# Side-chain swaps in a nanobody against a Mor domain protein

A tyrosine on one of the target's helices offers a binder both an aromatic surface and a hydroxyl for hydrogen bonding. It belongs to a Mor transcription activator domain-containing protein from Prevotellaceae. The structures and binding effects described here were computed, so they are informed guesses rather than measurements.

Target sequence: MTIAEFLEKYEAVVKFMDDNHILTHDVKFVPLFNKAKEMIARGEKVAYVTSVLSDEYKITDRTVYALIKRLGTDLK

Starting nanobody: QVQLQESGGGLVQAGGSLRLSCTYSGQISDDTAMGWFRQAPGKERETVATIIFLLNDRQYADAVKGRFTISRDNAKDTVYLEMNSLKPEDTAVYYCASGTYGSLPSGNANWGQGTQVTVSS

Folding the sequences together gives this model.
Amino acid sequence: MTIAEFLEKYEAVVKFMDDNHILTHDVKFVPLFNKAKEMIARGEKVAYVTSVLSDEYKITDRTVYALIKRLGTDLK
Amino acid sequence: QVQLQESGGGLVQAGGSLRLSCTYSGQISDDTAMGWFRQAPGKERETVATIIFLLNDRQYADAVKGRFTISRDNAKDTVYLEMNSLKPEDTAVYYCASGTYGSLPSGNANWGQGTQVTVSS
């Protein structure tokens, strides 16, 4: 299957992702978002949560905040 | 210290709709969560809906799922509770509260004064 054949077969999904600004790389950060949610639900402070995830994923605290805000955005 | 003011309560027929507003002022942080709670006469106060600001994570009591929606308008410093398909059992005083997620419904949360919602059959 070529990239062109894939995009044609899944056109509706791809257009939905584009319309909602969903990046293909977002999929690897869904576990980050879920872990943030779990840690906060048990009472951890946001500063600690971002530090832990920053270390785990080898990205900055600022990038962790940006990912959380984008992945938490409601679909249109 | 966050100050909260609820509005939008009133009398409505069963099946009707209301939107509650909670306007907040004061210091908001990344740890901020807010929620709506209700207390009917002779019953304990119960959680209705919560929102964790950073994650935009919203949780609902089973009794209101699919009928109520919590939302936030950052520009107006307001959290809403949109209540649809109202039932007589939704009759209660509704309270807005703010704090960290772990401090909601505790005495350490900041509580509003409450707004009465009455649903007639």
């Amino acid at each position: 299957m070529t990239i062109a054949e894939f995009l044609e077969k899944y056109e509706a999904v791809v257009k939905f992702m584009d319309d909602n600004h969903i990046l293909t790389h977002d999929v690897k950060f869904v576990p980050l978002f879920n872990k943030a949610k779990e840690m906060i639900a048990r009472g951890e402070k946001v500063a600690y949560v971002t530090s832990v995830l920053s270390d785990e994923y080898k990205i900055t605290d600022r990038t962790v905040y940006a990912l959380i805000k984008r992945l938490g955005t409601d679909l249109k | 210290q966050v100050q909260l003011q609820e509005s939008g309560g009133g009398l409505v027929q069963a099946g009707g709709s209301l939107r509650l507003s909670c306007t907040y002022s004061g210091q908001i942080s990344d740890d901020t969560a807010m929620g709506w709670f209700r207390q009917a006469p002779g019953k304990e106060r119960e959680t209705v809906a919560t929102i964790i600001f950073l994650l935009n994570d919203r949780q609902y009591a089973d009794a209101v799922k699919g009928r109520f929606t919590i939302s936030r308008d950052n520009a107006k410093d307001t959290v809403y509770l949109e209540m649809n398909s109202l039932k007589p059992e939704d009759t209660a005083v509704y309270y807005c509260a703010s704090g960290t997620y772990g401090s909601l419904p505790s005495g350490n949360a900041n509580w509003g004064q409450g707004t009465q919602v009455t649903v007639s059959s």

Residues are numbered sequentially along each chain, without an antibody numbering scheme. Initially, the binder's CDR2 laid Ile52, Leu54 and Leu55 against a largely hydrophobic surface, followed by polar contacts from Asn56, Asp57 and Arg58. Asp30 and Asp31 in CDR1 supplied hydrogen bonds, and Tyr101 in CDR3 touched target Ala41.

## Leu55Gln/Thr100Trp

Leu55Gln/Thr100Trp appeared highly unfavorable to predicted binding, compared with the starting design. Leu55 had rested against target Phe33, Lys37, Ile40 and Ile68, while Thr100 had no stable contact. The mutant could not be placed reliably. A polar amide may suit that greasy patch poorly, but the bulky tryptophan could also be responsible.

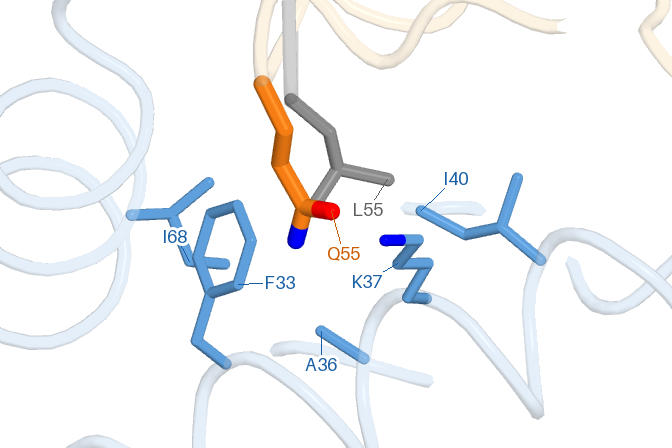
Leu55Gln overlaid on the earlier pose near target Phe33, Lys37, Ile40 and Ile68, with the old side chain gray, the new one orange and target residues blue. Here and below, any dashes link polar atoms that lie close in one sampled model; the description keeps to bonds found in a majority of the models.

## Leu54Phe

Leu54Phe was flagged for a large predicted affinity gain. Leucine had touched target Val46, Tyr65, Ile68 and Lys69. Phenylalanine kept these, reached Ile40 and Thr50, and formed a backbone hydrogen bond to Lys69. The ring probably filled this hydrophobic hollow more completely, and the mutant became the best design so far.

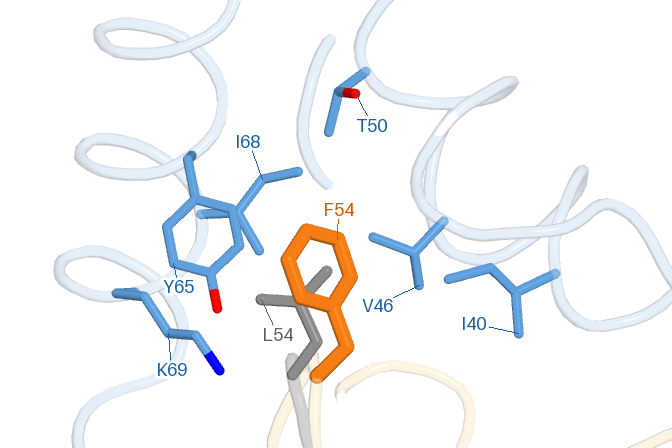
Leu54Phe among target Ile40, Val46, Thr50, Tyr65, Ile68 and Lys69.

## Ile52Thr/Pro105Leu

Predicted affinity improved after Ile52Thr/Pro105Leu, and both swaps were carried forward. The smaller Thr52 only grazed target Ile40, which isoleucine had leaned against, and CDR3 position 105 made no lasting contact either way. Binder Phe53 gained a backbone hydrogen bond to target Lys69, and binder Tyr101 reached Ile40. The loops may have settled differently, but neither swap can be credited alone.

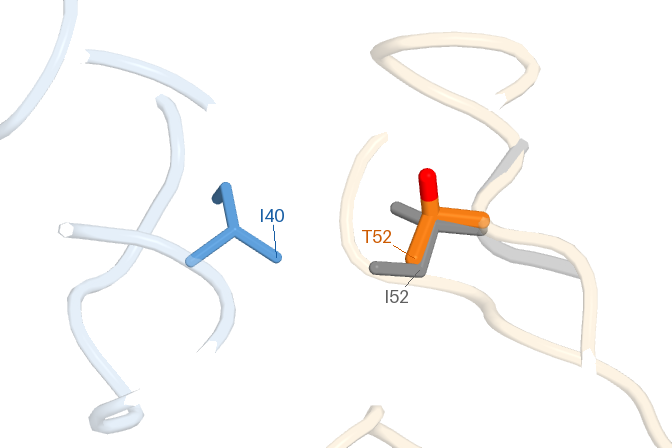
Ile52Thr beside target Ile40.

## Leu55Thr

Leu55Thr was predicted to leave binding about unchanged and was not kept. Threonine preserved contact with target Phe33, Ala36 and Lys37 but gave up Ile40, which binder Thr52 picked up. The backbone bonds to target Lys69 and binder Asp57's salt bridge disappeared without evident cost. A small side chain apparently sufficed here.

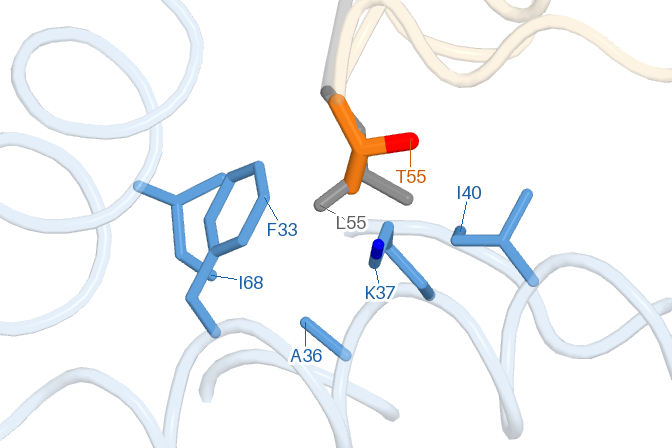
Leu55Thr near target Phe33, Ala36, Lys37, Ile40 and Ile68.

## Asp30Asn/Phe53Trp

The computed effect of Asp30Asn/Phe53Trp was strongly unfavorable. In the best design so far, Asp30 touched target Val46, hydrogen-bonded to Tyr65 and formed a salt bridge with Lys69. Neutral asparagine retained only Val46. Trp53 and its neighbor Phe54 lost their backbone bonds to Lys69, so either the missing charge or the larger ring could have mattered.

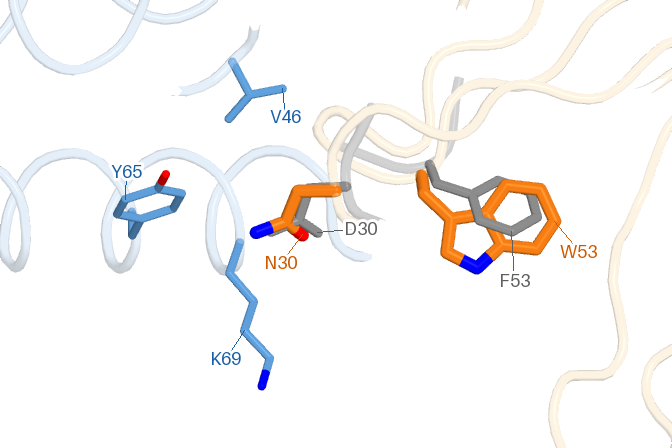
Asp30Asn/Phe53Trp with target Val46, Tyr65 and Lys69.

## Asp30Ile/Tyr101Gly

The binder bearing Asp30Ile/Tyr101Gly was expected to engage the target far less tightly than the best design so far. No dependable complex emerged. Isoleucine could not reproduce Asp30's polar bonds, and glycine removed the ring that had covered target Ile40 and Ala41. Their separate costs remained unknown.

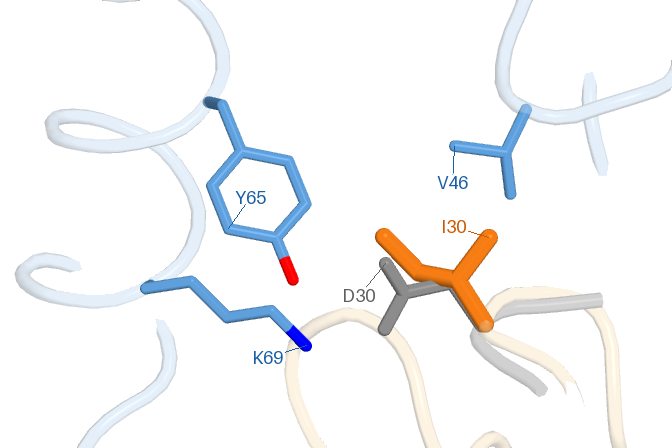
Asp30Ile superimposed on the earlier pose near target Val46, Tyr65 and Lys69.

## Asp57Asn

Asp57Asn seemed unfavorable to modelled binding. Asparagine still lay against target Lys37 but lost the salt bridge, and binder Tyr101 slipped off target Ile40. Since the two side chains are similar in size, the missing negative charge was the likely cause.

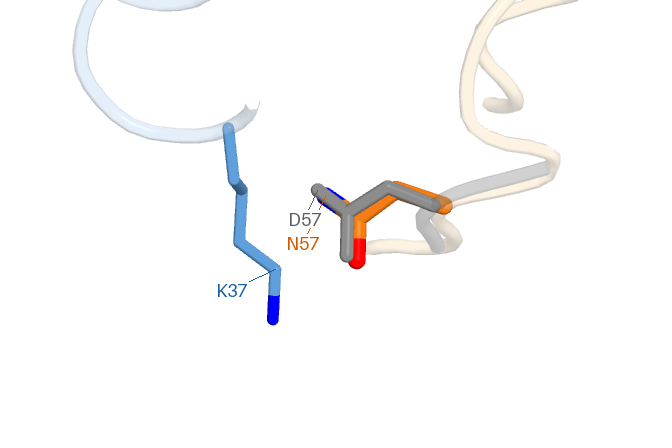
Asp57Asn beside target Lys37.

## Phe54Trp/Leu55Phe

Phe54Trp/Leu55Phe raised a flag for a large predicted affinity loss. Trp54 reached target Val49 and Phe55 added Ile68. However, the backbone bonds to Lys69 vanished, as did binder Asn56's hydrogen bonds to target Gly72 and Asp74. The enlarged neighbors may have pushed CDR2 out of position.

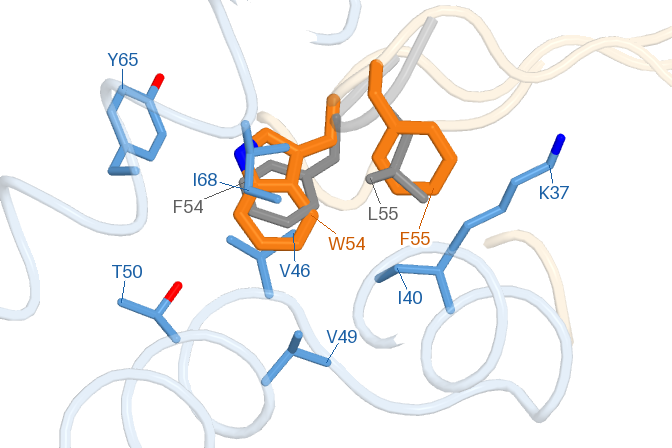
Phe54Trp/Leu55Phe among target Lys37, Ile40, Val46, Val49, Thr50, Tyr65 and Ile68.

## Asp30Ile/Leu55Ile

Computed affinity fell sharply after Asp30Ile/Leu55Ile. Ile55 kept leucine's contacts and added target Ile68. Ile30 still touched target Val46 and Tyr65 but had neither hydrogen bond nor salt bridge, and CDR2 lost its backbone bonds to Lys69. Losing the aspartate was a plausible cause, although Ile55 may have contributed.

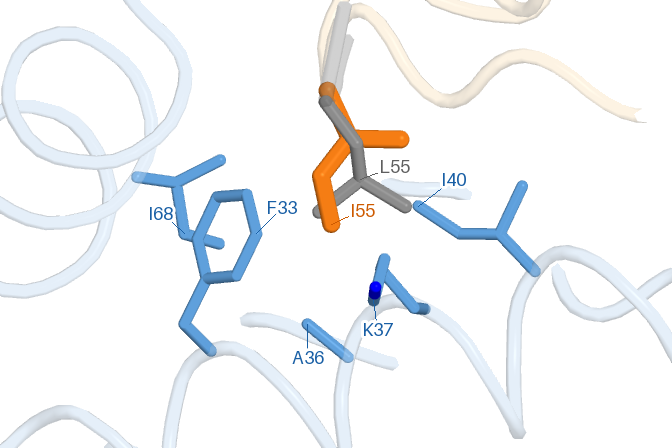
Leu55Ile near target Phe33, Ala36, Lys37, Ile40 and Ile68.

## Phe54Ile

Phe54Ile was predicted to weaken binding. Isoleucine touched target Val46, Tyr65, Ile68 and Lys69, as the original leucine had, but missed Ile40. Polar bonds to target Lys69 and Asp74 also broke. Both aliphatic side chains probably left space that the phenyl ring filled.

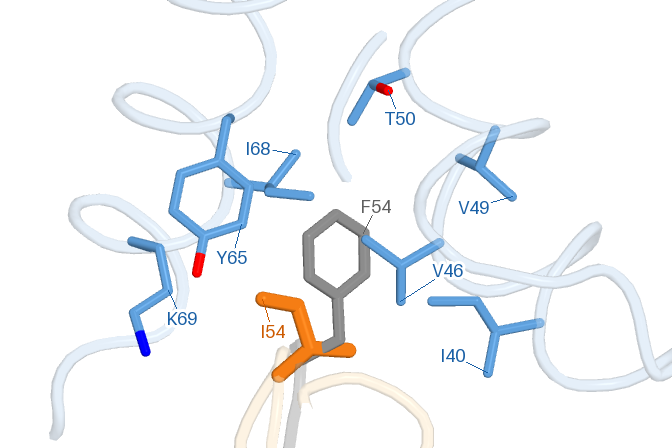
Phe54Ile among target Ile40, Val46, Val49, Thr50, Tyr65, Ile68 and Lys69.

## Asn56Gly/Asp57Asn

The modelled effect of Asn56Gly/Asp57Asn was severely unfavorable, and the binder's placement became uncertain. Asn56 had hydrogen-bonded to target Asp74 and the Gly72 backbone. Asp57Asn alone had been less damaging, which suggests that glycine added to the harm by removing the amide or loosening the loop.

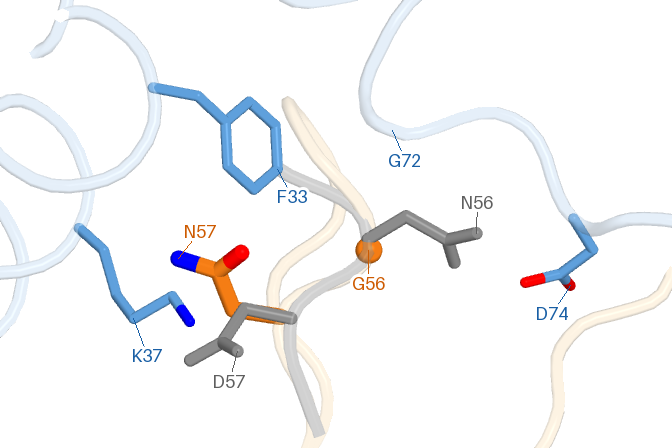
Asn56Gly/Asp57Asn laid over the earlier pose near target Phe33, Lys37, Gly72 and Asp74.

## Asp57Tyr

With Asp57Tyr, the binder was expected to hold the target less tightly. Tyrosine touched target Lys37 and reached Ala41, but the salt bridge went, along with binder Asn56's bond to target Asp74. As with asparagine, a neutral side chain seemed a poorer neighbor for the lysine.

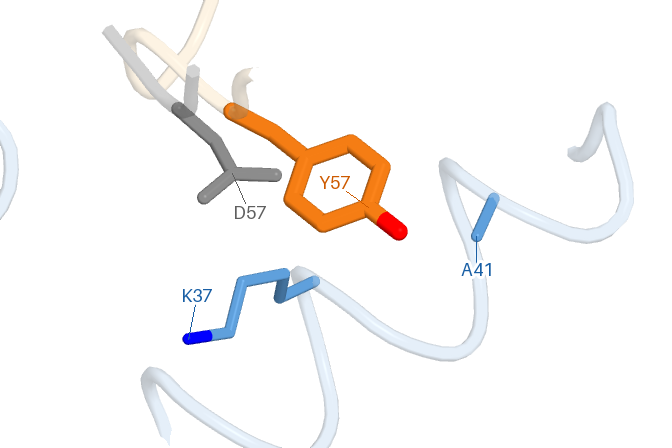
Asp57Tyr beside target Lys37 and Ala41.

## Asp31Leu

Asp31Leu looked very unfavorable to predicted binding, yielding no trustworthy arrangement of the complex. Asp31 had touched target Val46 and hydrogen-bonded to its backbone. Leucine's side chain cannot make that bond, which probably helped anchor CDR1.

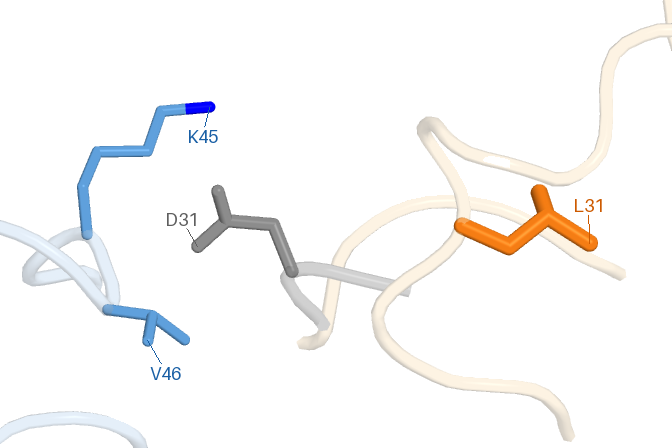
Asp31Leu mapped onto the earlier pose near target Lys45 and Val46.

## Leu55Tyr

Leu55Tyr drew a flag for a large computed drop in affinity. Tyrosine gave up target Ala36 and extended to Ile68 and Gly72. Binder Asn56 lost its bond to Gly72, and binder Asp30 and Phe53 lost theirs to target Lys69. The ring was probably too large, displacing nearby polar contacts.

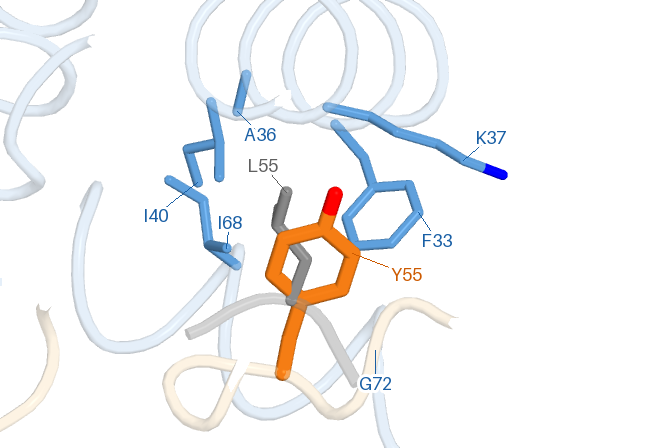
Leu55Tyr among target Phe33, Ala36, Lys37, Ile40, Ile68 and Gly72.

## Leu55Phe/Leu105Phe

Predicted affinity was greatly reduced after Leu55Phe/Leu105Phe. Phe55 added target Ile68, but the salt bridge and backbone bonds to Lys69 disappeared. Position 105 still had no persistent contact. The resemblance to Leu55Tyr pointed to crowding at position 55, though an indirect effect of Phe105 remained possible.

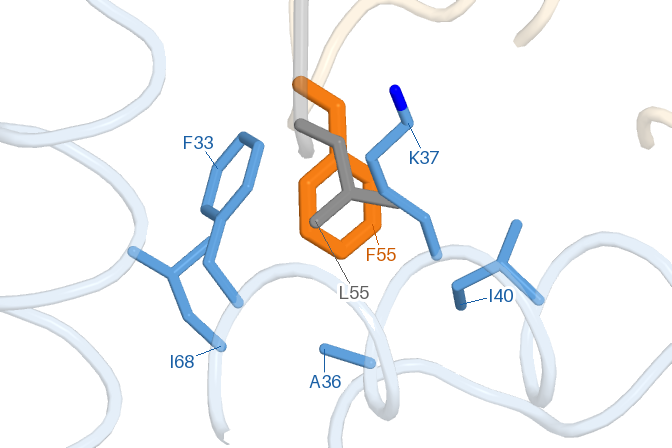
Leu55Phe near target Phe33, Ala36, Lys37, Ile40 and Ile68.

## Leu55Thr/Arg58Lys

Leu55Thr/Arg58Lys was predicted to strengthen binding, and both swaps were kept. Thr55 again ceded target Ile40 to binder Thr52, Asp57 again lost its salt bridge, and Lys58 preserved arginine's salt bridge to target Asp74. Because Leu55Thr alone had been neutral, Arg58Lys seemed to supply the gain, at least alongside threonine. The contacts did not reveal why.

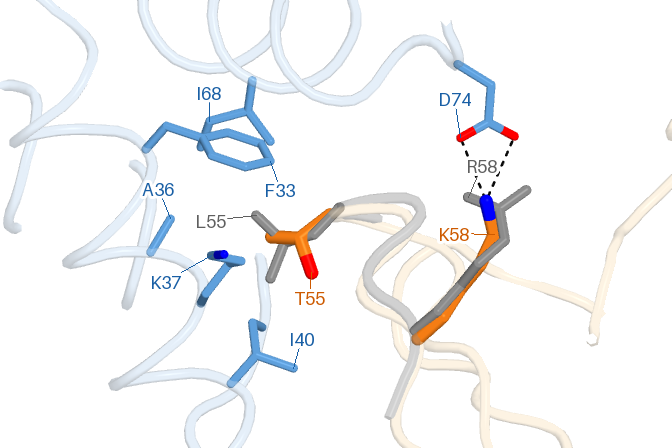
Leu55Thr/Arg58Lys with target Phe33, Ala36, Lys37, Ile40, Ile68 and Asp74.

## The resulting design

The best design overall carried Ile52Thr/Leu54Phe/Leu55Thr/Arg58Lys/Pro105Leu. It was predicted to bind far better than the starting nanobody, with a confidently modelled interface.

Final sequence: QVQLQESGGGLVQAGGSLRLSCTYSGQISDDTAMGWFRQAPGKERETVATITFFTNDKQYADAVKGRFTISRDNAKDTVYLEMNSLKPEDTAVYYCASGTYGSLLSGNANWGQGTQVTVSS

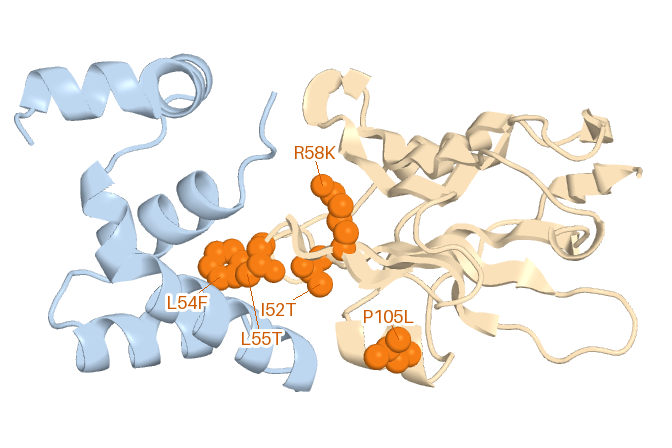
The whole final complex, with the target pale blue, the binder pale orange and side chains that differ from the start as orange spheres.

## What this target wants from a binder

The predictions favored phenylalanine at binder position 54, in the hollow lined by target Ile40, Val46, Thr50, Tyr65 and Ile68. Position 55, facing target Phe33, Ala36 and Lys37, accepted leucine or threonine. Thr52 and Tyr101 covered target Ile40 and Ala41, although their individual value was not isolated.

Around this core, the models favored polar partners: binder Asp30 for target Tyr65 and Lys69, Asp31 for the Val46 backbone, Asn56 for Gly72 and Asp74, and Lys58 for Asp74. Aspartate was preferred at position 57 beside target Lys37, even though its salt bridge was absent from the final model.

The predictions argued against aromatic rings at position 55, aliphatic residues at 54, and replacing the interface aspartates with neutral side chains. Extra hydrophobic contact generally did not pay when the surrounding polar bonds were lost.